The surface we are looking at belongs to a bacterial holo-[acyl-carrier-protein] synthase. It is built mostly from helices and the loops beside them, and it mixes aromatic side chains and small glycines with charged and polar groups. Our binder, a nanobody, covers it with CDR2, CDR3 and part of its framework.

Here is the target: MILGLGIDLCDVRRMRRQLDNDPDGFAGAVFKPAEIAYCNSKHRPAEHFAARFAAKEAVVKALSAAGGEGSFWQDIEIIRTADGQPRVELGGRLRELADGLGAAGIHLSITHTDDMAAAVAVVEGAVEGPT

And here is the starting nanobody: QVQLQESGGGLVQAGGSLRLSCAASGTLASIKNVGWYRQAPGKQREWVAGIDSGGYTNYADFVKGRFTISRDNAKNTVFLQMNSLKPEDTAVYYCNRIGPPWDDEDAPWGKGTQVTVSS

A model of the two together, with the target as the first chain:
């Protein structure tokens, strides 16, 4: 059963400008250290930062649609499996929120061009979700 | 556009405490995420702590356990309680929204509030 769906777009040029202007402040507020290290290892870091930001926003929107409220981007970590697929790791109170909503999984799809990143998130629940 | 203004800084001895205030010119509740940042001389501005509209908090590793961010929407104010201060905490402290630059991302930084921790 789908509990919530979220989509987000992130402009790569705006992300690059933000990272150039405030590299430790903005990135530290939004991304986990492992995410920062991963994105900075890439040929064009801003594309990967934008993709992760869009993913975090899509997850927030999907959880909000499932009845959640409040979220913090650092509690949403985008990690890669060994085969390169993106996966969502929730931490802090956001993990507790998702569990309370009956989330059995959060599915994520990410794509980007040179100029735009997009992500879709789906919160999936079991048949007997909490009420 | 809601503006945020810092206050409460000062000179304090190591081990001491200070409480910083971040006053909103409009409705604070309309700002989803608010952060405290700091900039020491010769260094880049760095994120210190954040709080969302629901009251969830997060902290940079270097201040974990010593600082507490809080939010009072009725007073349109975000606070940073700083305990066990160290000389390394000497910096100008700023508050601002934590958000993507493409909405109201060009919101200017305030003048900040100076915190000086003497040994």
């Amino acid at each position: 059963m789908i509990l919530g769906l979220g989509i987000d777009l992130c402009d790569v040029r705006r992300m690059r400008r933000q990272l150039d202007n405030d590299p430790d402040g903005f990135a530290g507020a939004v991304f986990k250290p492992a995410e920062i290290a991963y994105c900075n290892s890439k040929h064009r870091p801003a594309e990967h930062f934008a993709a992760r930001f869009a993913a975090k926003e899509a997850v927030v929107k999907a959880l909000s649609a499932a009845g959640g409220e409040g979220s913090f981007w650092q509690d949403i970590e985008i990690i890669r499996t060994a085969d390169g697929q993106p996966r969502v790791e929730l931490g802090g109170r956001l993990r507790e929120l998702a569990d309370g909503l009956g989330a059995a999984g959060i599915h994520l799809s990410i794509t980007h061009t040179d100029d735009m990143a997009a992500a879709v998130a789906v919160v999936e629940g079991a048949v007997e979700g909490p009420t | 556009q809601v503006q945020l203004q810092e206050s409460g800084g000062g000179l304090v001895q190591a081990g001491g405490s200070l409480r910083l205030s971040c006053a909103a010119s409009g409705t604070l509740a309309s700002i989803k995420n608010v952060g405290w940042y700091r900039q020491a001389p010769g260094k880049q501005r760095e994120w210190v702590a954040g709080i969302d509209s629901g009251g969830y908090t997060n902290y940079a590793d270097f201040v974990k356990g010593r600082f507490t961010i809080s939010r009072d929407n009725a007073k349109n104010t975000v606070f940073l309680q700083m305990n066990s201060l160290k000389p390394e905490d000497t910096a100008v402290y700023y508050c601002n929204r934590i958000g993507p630059p493409w909405d109201d991302e060009d919101a200017p930084w305030g003048k900040g509030t100076q915190v000086t921790v003497s040994s």

Numbering runs sequentially along each chain, without an antibody scheme. At the start, the binder's framework residues Tyr37, Arg45 and Trp47 gather around target Gly25, CDR2 meets the loop around target Ser71, and CDR3 reaches target Phe53 and Trp73. Every structure and every effect on binding here is computed, with no experiment behind it.

## Design 1: Tyr56Trp, Asn58Asp, Asp103Ala

We begin with three mutations. In CDR2, Tyr56 rests against target Gly70 and Arg93, and Asn58 against target Phe72 and Gln74. In CDR3, Asp103 only grazes target Arg14. The design underperforms in silico. It yields no reliable model of the complex, so we cannot say which mutation is responsible.

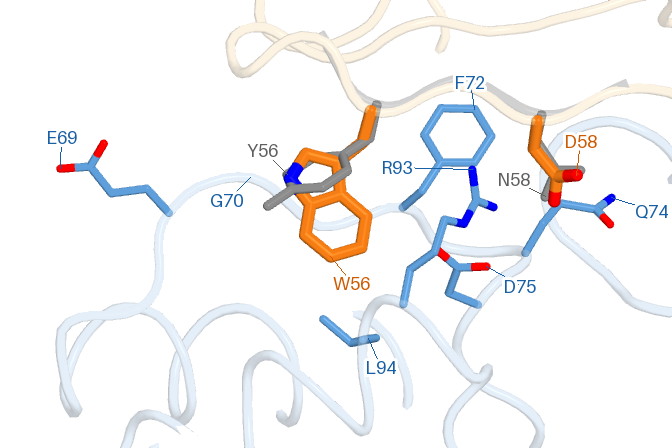
Tyr56Trp and Asn58Asp, with old side chains in gray, new ones in orange, and target residues including Phe72, Gln74 and Arg93 in blue. Only one of the repeated predictions is pictured each time, with dashes for its possible hydrogen bonds; the discussion ignores those that don't recur across predictions.

## Design 2: Pro101Asp

Back on the starting sequence, aspartate replaces Pro101, a CDR3 residue lying against target Gln18. Predicted binding is reduced, and the binder's placement becomes uncertain. Proline restricts the backbone, so losing it may loosen the loop.

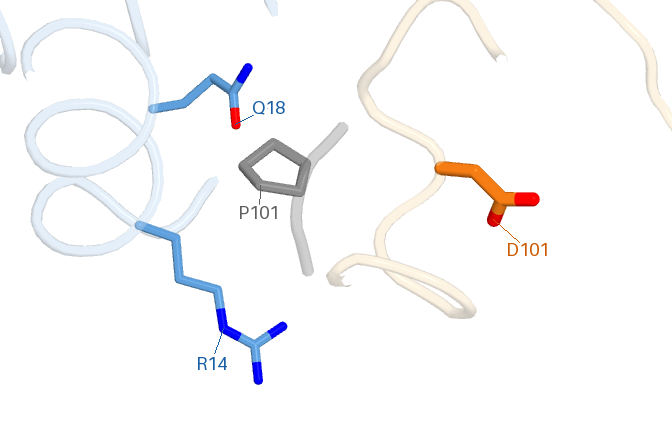
Pro101Asp, laid onto the earlier design's pose, beside target Arg14 and Gln18.

## Design 3: Gly50Pro, Tyr56Leu

Both mutations fall in CDR2, where Gly50 brushes target Phe72 and Tyr56 contacts target Gly70 and Arg93. This pair comes out far behind in the prediction, with no dependable pose. Proline might distort the base of the loop, or leucine might be a poor substitute for the ring.

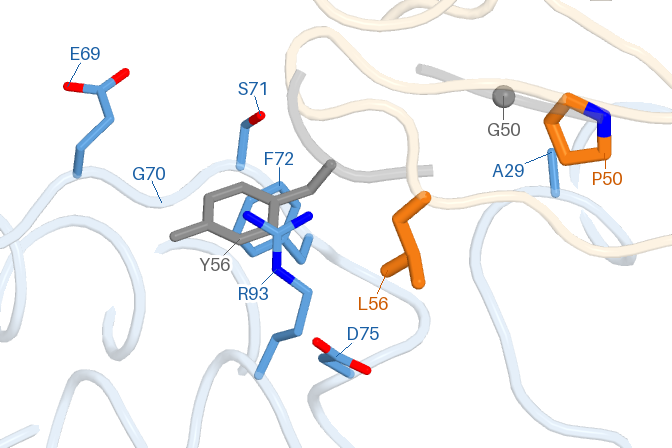
Gly50Pro and Tyr56Leu near target Gly70, Phe72 and Arg93.

## Design 4: Ile98Met

Ile98, early in CDR3, sits against target Phe72 and Trp73. With methionine there, predicted binding is essentially unchanged, and we keep isoleucine. The new side chain contacts target Ala29 instead, while binder Asp52 gains a salt bridge to target Arg93. The gains and losses seem to cancel.

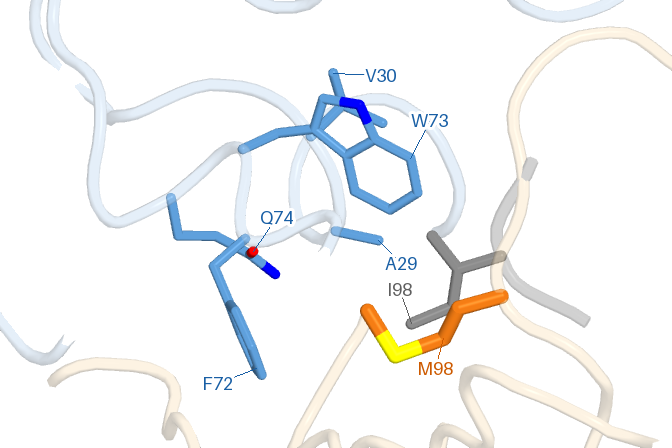
Ile98Met among target Ala29, Phe72 and Trp73.

## Design 5: Trp102Tyr

Further along CDR3, Trp102 spreads over target Cys10, Arg14, Met15 and Phe53. The tyrosine version is predicted to bind more tightly and becomes the best design so far. Tyr102 retains target Cys10 and Arg14, and its neighbor Pro101 takes over target Met15 and Phe53. A smaller ring may leave room for the proline to settle into this hydrophobic patch.

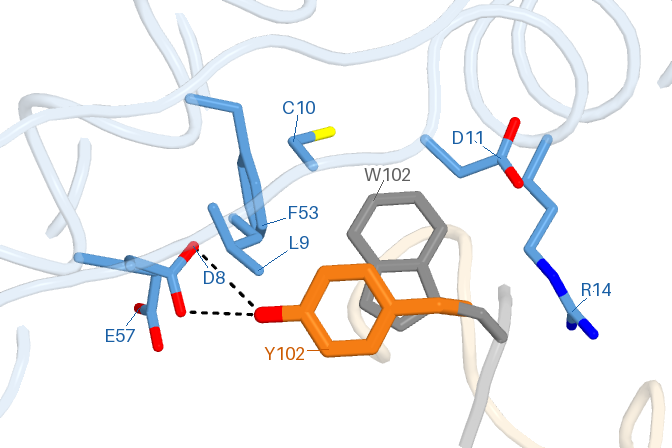
Trp102Tyr with target Cys10, Arg14 and Phe53.

## Design 6: Asn58Asp, Tyr102Ser, Asp103Ser

Asn58 now touches target Phe72 and hydrogen-bonds to target Asp75. Tyr102 lies on target Cys10 and Arg14, and Asp103 skims that arginine. The predicted effect of mutating all three is strongly negative, and no trustworthy pose emerges. Plausibly, the new aspartate repels target Asp75, or serine leaves the tyrosine's space unfilled.

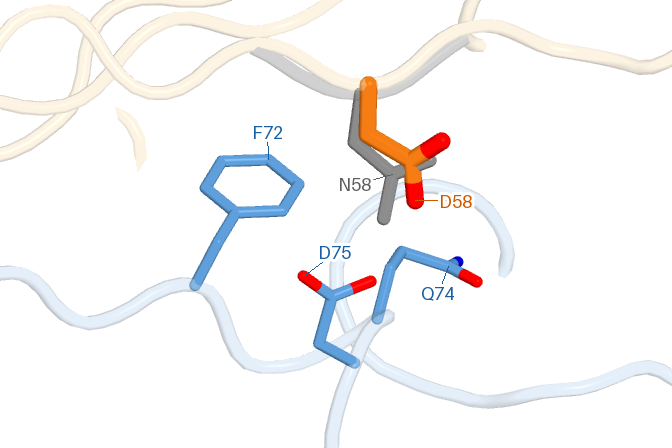
Asn58Asp beside target Phe72, Gln74 and Asp75.

## Design 7: Asp52Ser, Thr57Ser, Tyr102Pro

In CDR2, Asp52 hydrogen-bonds to the backbone of target Ser71, while Thr57 has no lasting partner. Tyr102 covers target Cys10 and Arg14. The design comes out behind in the prediction. Ser52 hardly reaches target Ser71, and Pro102 makes a backbone hydrogen bond to target Arg14. The binder also shifts, losing the backbone bond from its Arg45 to target Gly25, which may account for some of the cost.

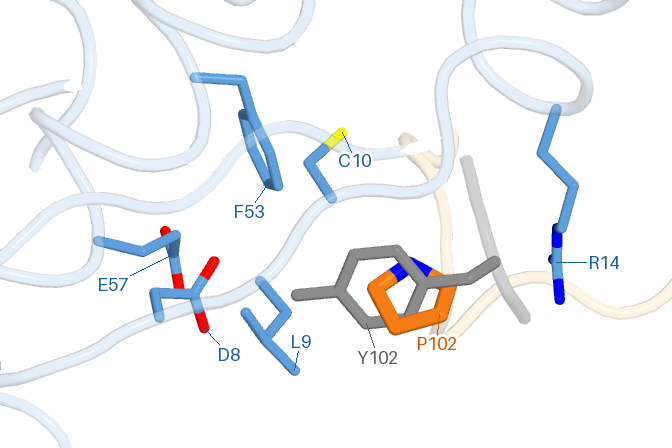
Tyr102Pro near target Cys10, Arg14 and Phe53.

## Design 8: Asn33Ser, Asp52Glu

Here we shorten Asn33 in CDR1, which lightly touches target Ser71 and Trp73, and lengthen Asp52, which bonds to that serine's backbone. Predicted binding is sharply reduced. Glutamate may be too long for the same bond, but without a credible pose that remains a guess.

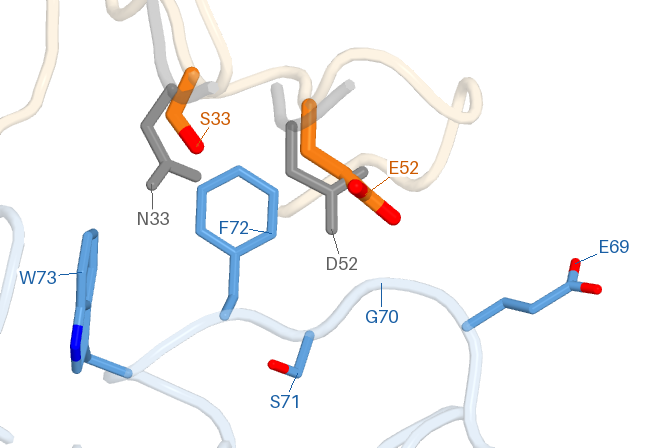
Asn33Ser and Asp52Glu around target Ser71, Phe72 and Trp73.

## Design 9: Gly99Gln, Asp106Leu

These CDR3 positions make little contact: Gly99 grazes target Phe26, and Asp106 holds nothing consistently. The double mutant outperforms Design 5 in silico by a wide margin, so both mutations join Tyr102 in the best design so far.

Gln99 and its neighbor Pro100 now make backbone hydrogen bonds to target Gln18, and Leu106 leans on target Asn21. Binder Arg45 also gains a salt bridge to target Asp22. Replacing a flexible glycine may steady the loop, while leucine offers a nonpolar surface, though we cannot divide the credit.

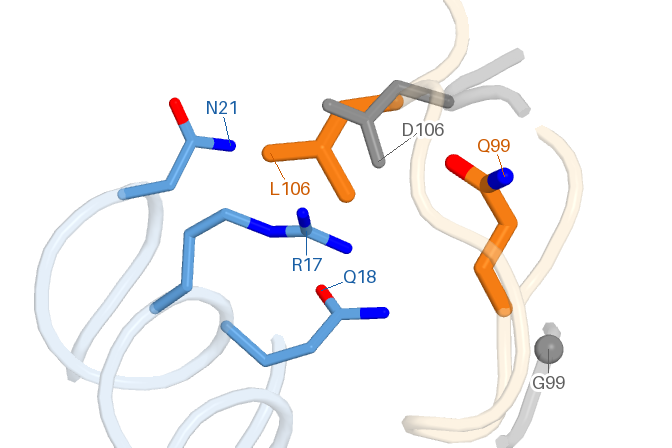
Gly99Gln and Asp106Leu with target Arg17, Gln18 and Asn21.

## Design 10: Pro101Leu

Pro101 now nestles among target Cys10, Arg14, Met15 and Phe53. With leucine in its place, the nanobody is predicted to bind much more weakly. Leucine reaches most of the same patch, but binder Pro100 loses its bond to target Gln18, and binder Arg45 loses its bonds to target Asp22 and Gly25. Hydrophobicity alone apparently cannot replace proline's shape.

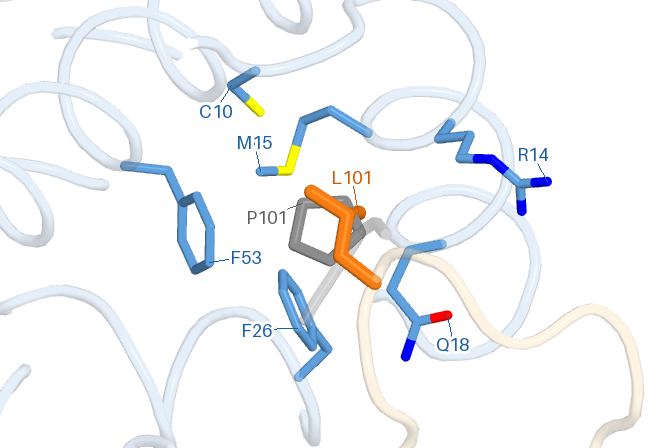
Pro101Leu among target Arg14, Met15, Gln18 and Phe53.

## Design 11: Tyr56Phe, Ile98Leu, Leu106Phe

Tyr56 contacts target Phe72 and Arg93, Ile98 target Ala29 and Trp73, and Leu106 target Asn21. The predicted effect of these three mutations is large and negative. Leu98 keeps only target Trp73, Phe56 scarcely meets target Arg93, and Phe106 finds no stable contact. The bonds lost in Design 10 disappear again, suggesting that similar side chains can still seat the binder differently.

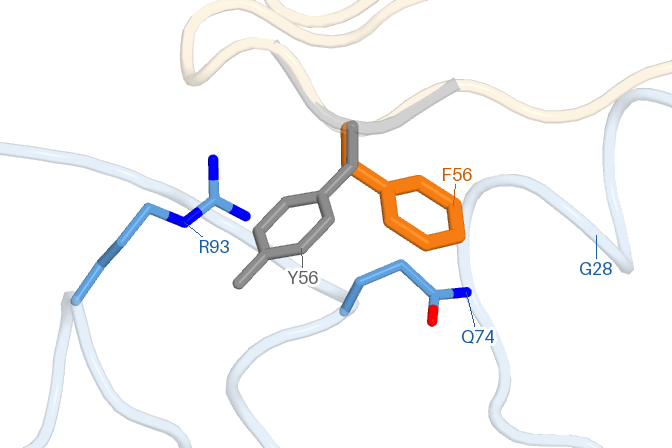
Tyr56Phe, with the old binder laid onto the new pose, near target Gly28, Gln74 and Arg93.

## Design 12: Pro101Ile

We return to the proline facing target Cys10, Arg14, Met15 and Phe53, this time with isoleucine. It underperforms the best design so far in silico. Isoleucine keeps those partners and adds target Gln18 and Phe26, yet binder Gln99 and Pro100 lose their backbone bonds to target Gln18. The extra packing probably comes at the expense of loop geometry.

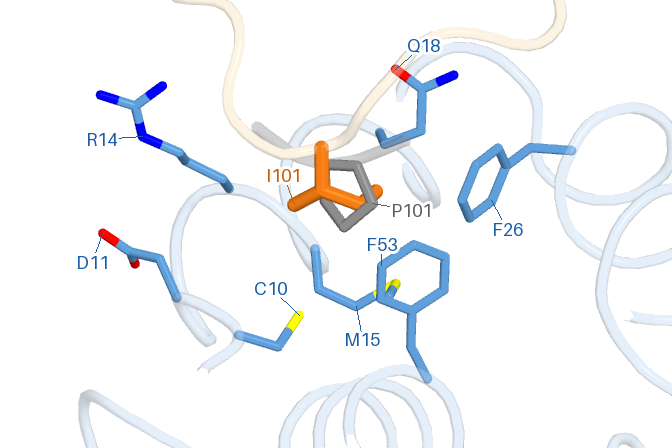
Pro101Ile with target Cys10, Met15, Gln18, Phe26 and Phe53.

## Design 13: Asp52Tyr, Pro101Gln, Asp104Gln

Asp52 at this stage only skims the target loop from Gly70 to Phe72. Pro101 occupies its hydrophobic patch, and Asp104 has a salt bridge to target Arg14 and a backbone bond to target Arg17. Predicted binding is greatly reduced, and the pose is unresolved. Losing the proline, losing the charge at 104 or crowding CDR2 could each contribute.

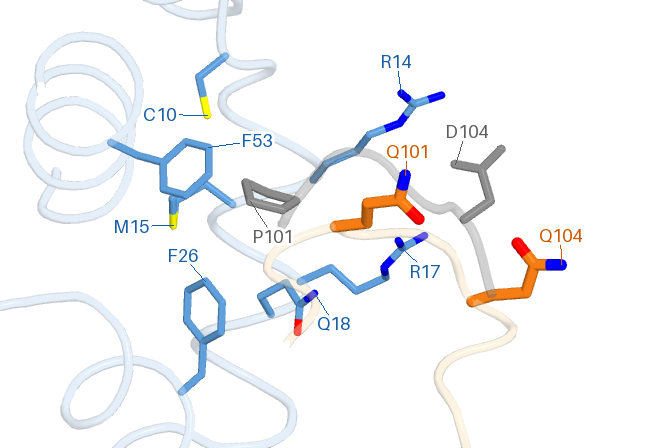
Pro101Gln and Asp104Gln, laid onto the earlier design's pose, near target Arg14, Met15, Arg17 and Phe53.

## Design 14: Tyr56Gln, Tyr102Trp, Asp104Leu

Tyr56 lies against target Phe72 and Arg93. Tyr102 now touches target Phe53 and hydrogen-bonds to target Asp8 and Arg14, while Asp104 pairs with that arginine. The design falls far behind in the prediction.

In a shifted pose, Gln56 bonds to target Asp75, and Trp102 meets target Phe53 and Glu57. Leu104 keeps the backbone bond to target Arg17 but cannot form a salt bridge, and binder Arg45 loses its own to target Asp22. Those missing charge pairs are one likely cost.

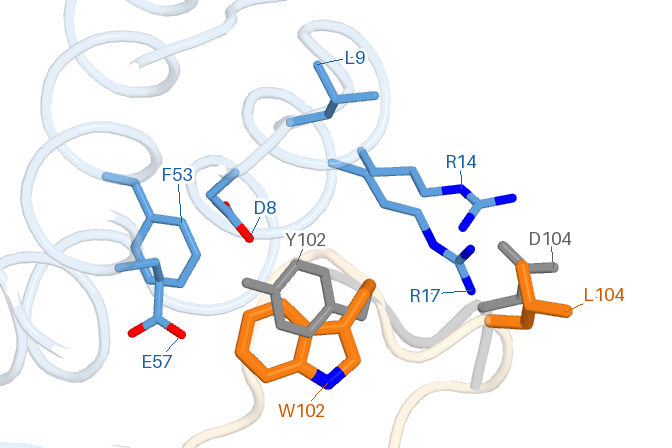
Tyr102Trp and Asp104Leu with target Asp8, Arg14, Arg17 and Phe53.

## Design 15: Tyr56Gln, Pro101Tyr, Asp103Arg

We again change Tyr56, beside target Phe72 and Arg93, and Pro101, on the patch around target Met15. Asp103, which has a backbone bond to target Arg17, reverses its charge. This combination underperforms heavily in silico. Gln56 engages target Asp75 and Arg93, but Tyr101 makes only glancing contact and Arg103 none that persists. Tyrosine may be too bulky here, and the target's nearby arginines may repel the new one.

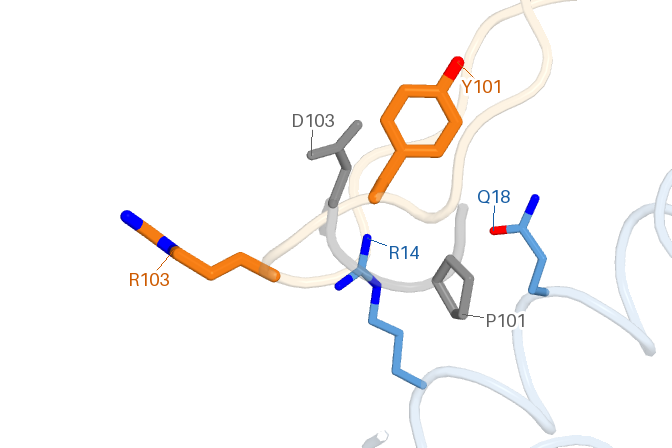
Pro101Tyr and Asp103Arg, with the old binder laid onto the new pose, near target Arg14 and Gln18.

## Design 16: Gly54Asn, Asn58Gln, Pro100Leu

In CDR2, Gly54 has no regular partner and Asn58 touches target Gln74. In CDR3, Pro100 rests on target Phe53 and Trp73 and makes a backbone bond to target Gln18. Predicted binding is improved, and we keep all three mutations.

Leu100 preserves the proline's contacts, Gln58 adds a hydrogen bond to target Asp75, and Asn54 remains unengaged. Glutamine's reach may help, or leucine may fit the aromatic rings better, but neither is tested alone.

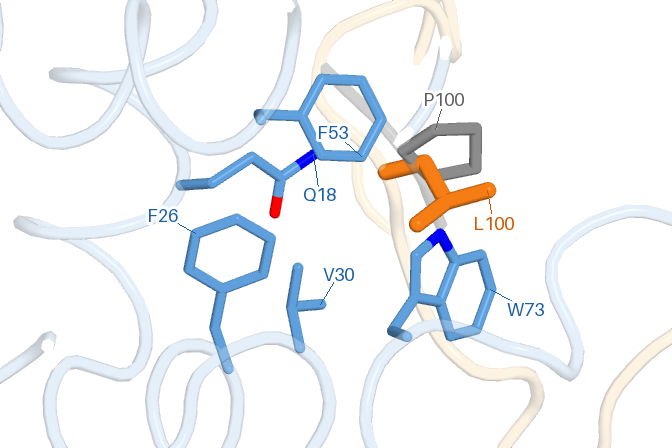
Pro100Leu among target Gln18, Phe26, Phe53 and Trp73.

## What this target wants

Design 16 is the best overall and is predicted to bind far more tightly than the start, with a confidently modelled interface. It carries Gly54Asn, Asn58Gln, Gly99Gln, Pro100Leu, Trp102Tyr and Asp106Leu.

Here is its sequence: QVQLQESGGGLVQAGGSLRLSCAASGTLASIKNVGWYRQAPGKQREWVAGIDSNGYTQYADFVKGRFTISRDNAKNTVFLQMNSLKPEDTAVYYCNRIQLPYDDELAPWGKGTQVTVSS

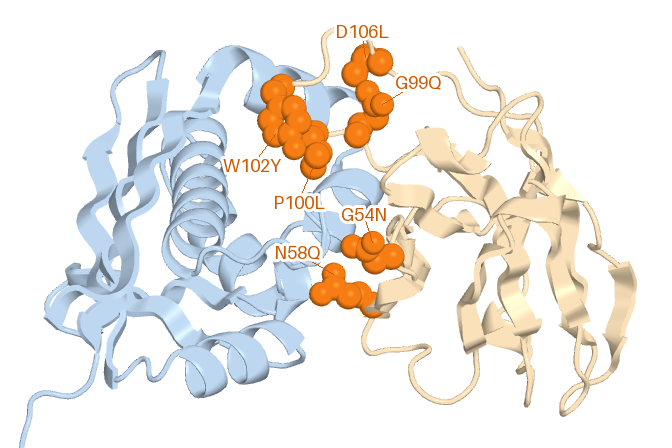
The whole final complex, with the target pale blue, the binder pale orange and side chains that differ from the start as orange spheres.

The predictions favor a hydrophobic center in CDR3: Ile98 and Leu100 on target Trp73, and Pro101 against target Met15, Phe26 and Phe53. They prefer tyrosine to tryptophan at binder position 102. Along the target helix from Arg14 to Asn21, they favor backbone hydrogen bonds, the binder's Gln99 and Leu106 taken together, and probably an acidic residue at 104 facing target Arg14.

Outside CDR3, the favored design offers hydrogen-bond donors, Tyr56 and Gln58, to target Asp75. Its framework lays the flat ring of Trp47 over target Gly25, Gly28 and Ala29, and ties Arg45 to target Asp22 and Gly25.

Above all, the predictions argue against replacing binder Pro101, where aspartate, leucine and isoleucine each fall behind on their own. They also disfavor changing binder Asp52, Tyr56, Asp103 or Asp104, although that evidence comes only from combined mutations. And they warn against added bulk that gains local contact while breaking the bonds to target Gln18, Asp22 and Gly25.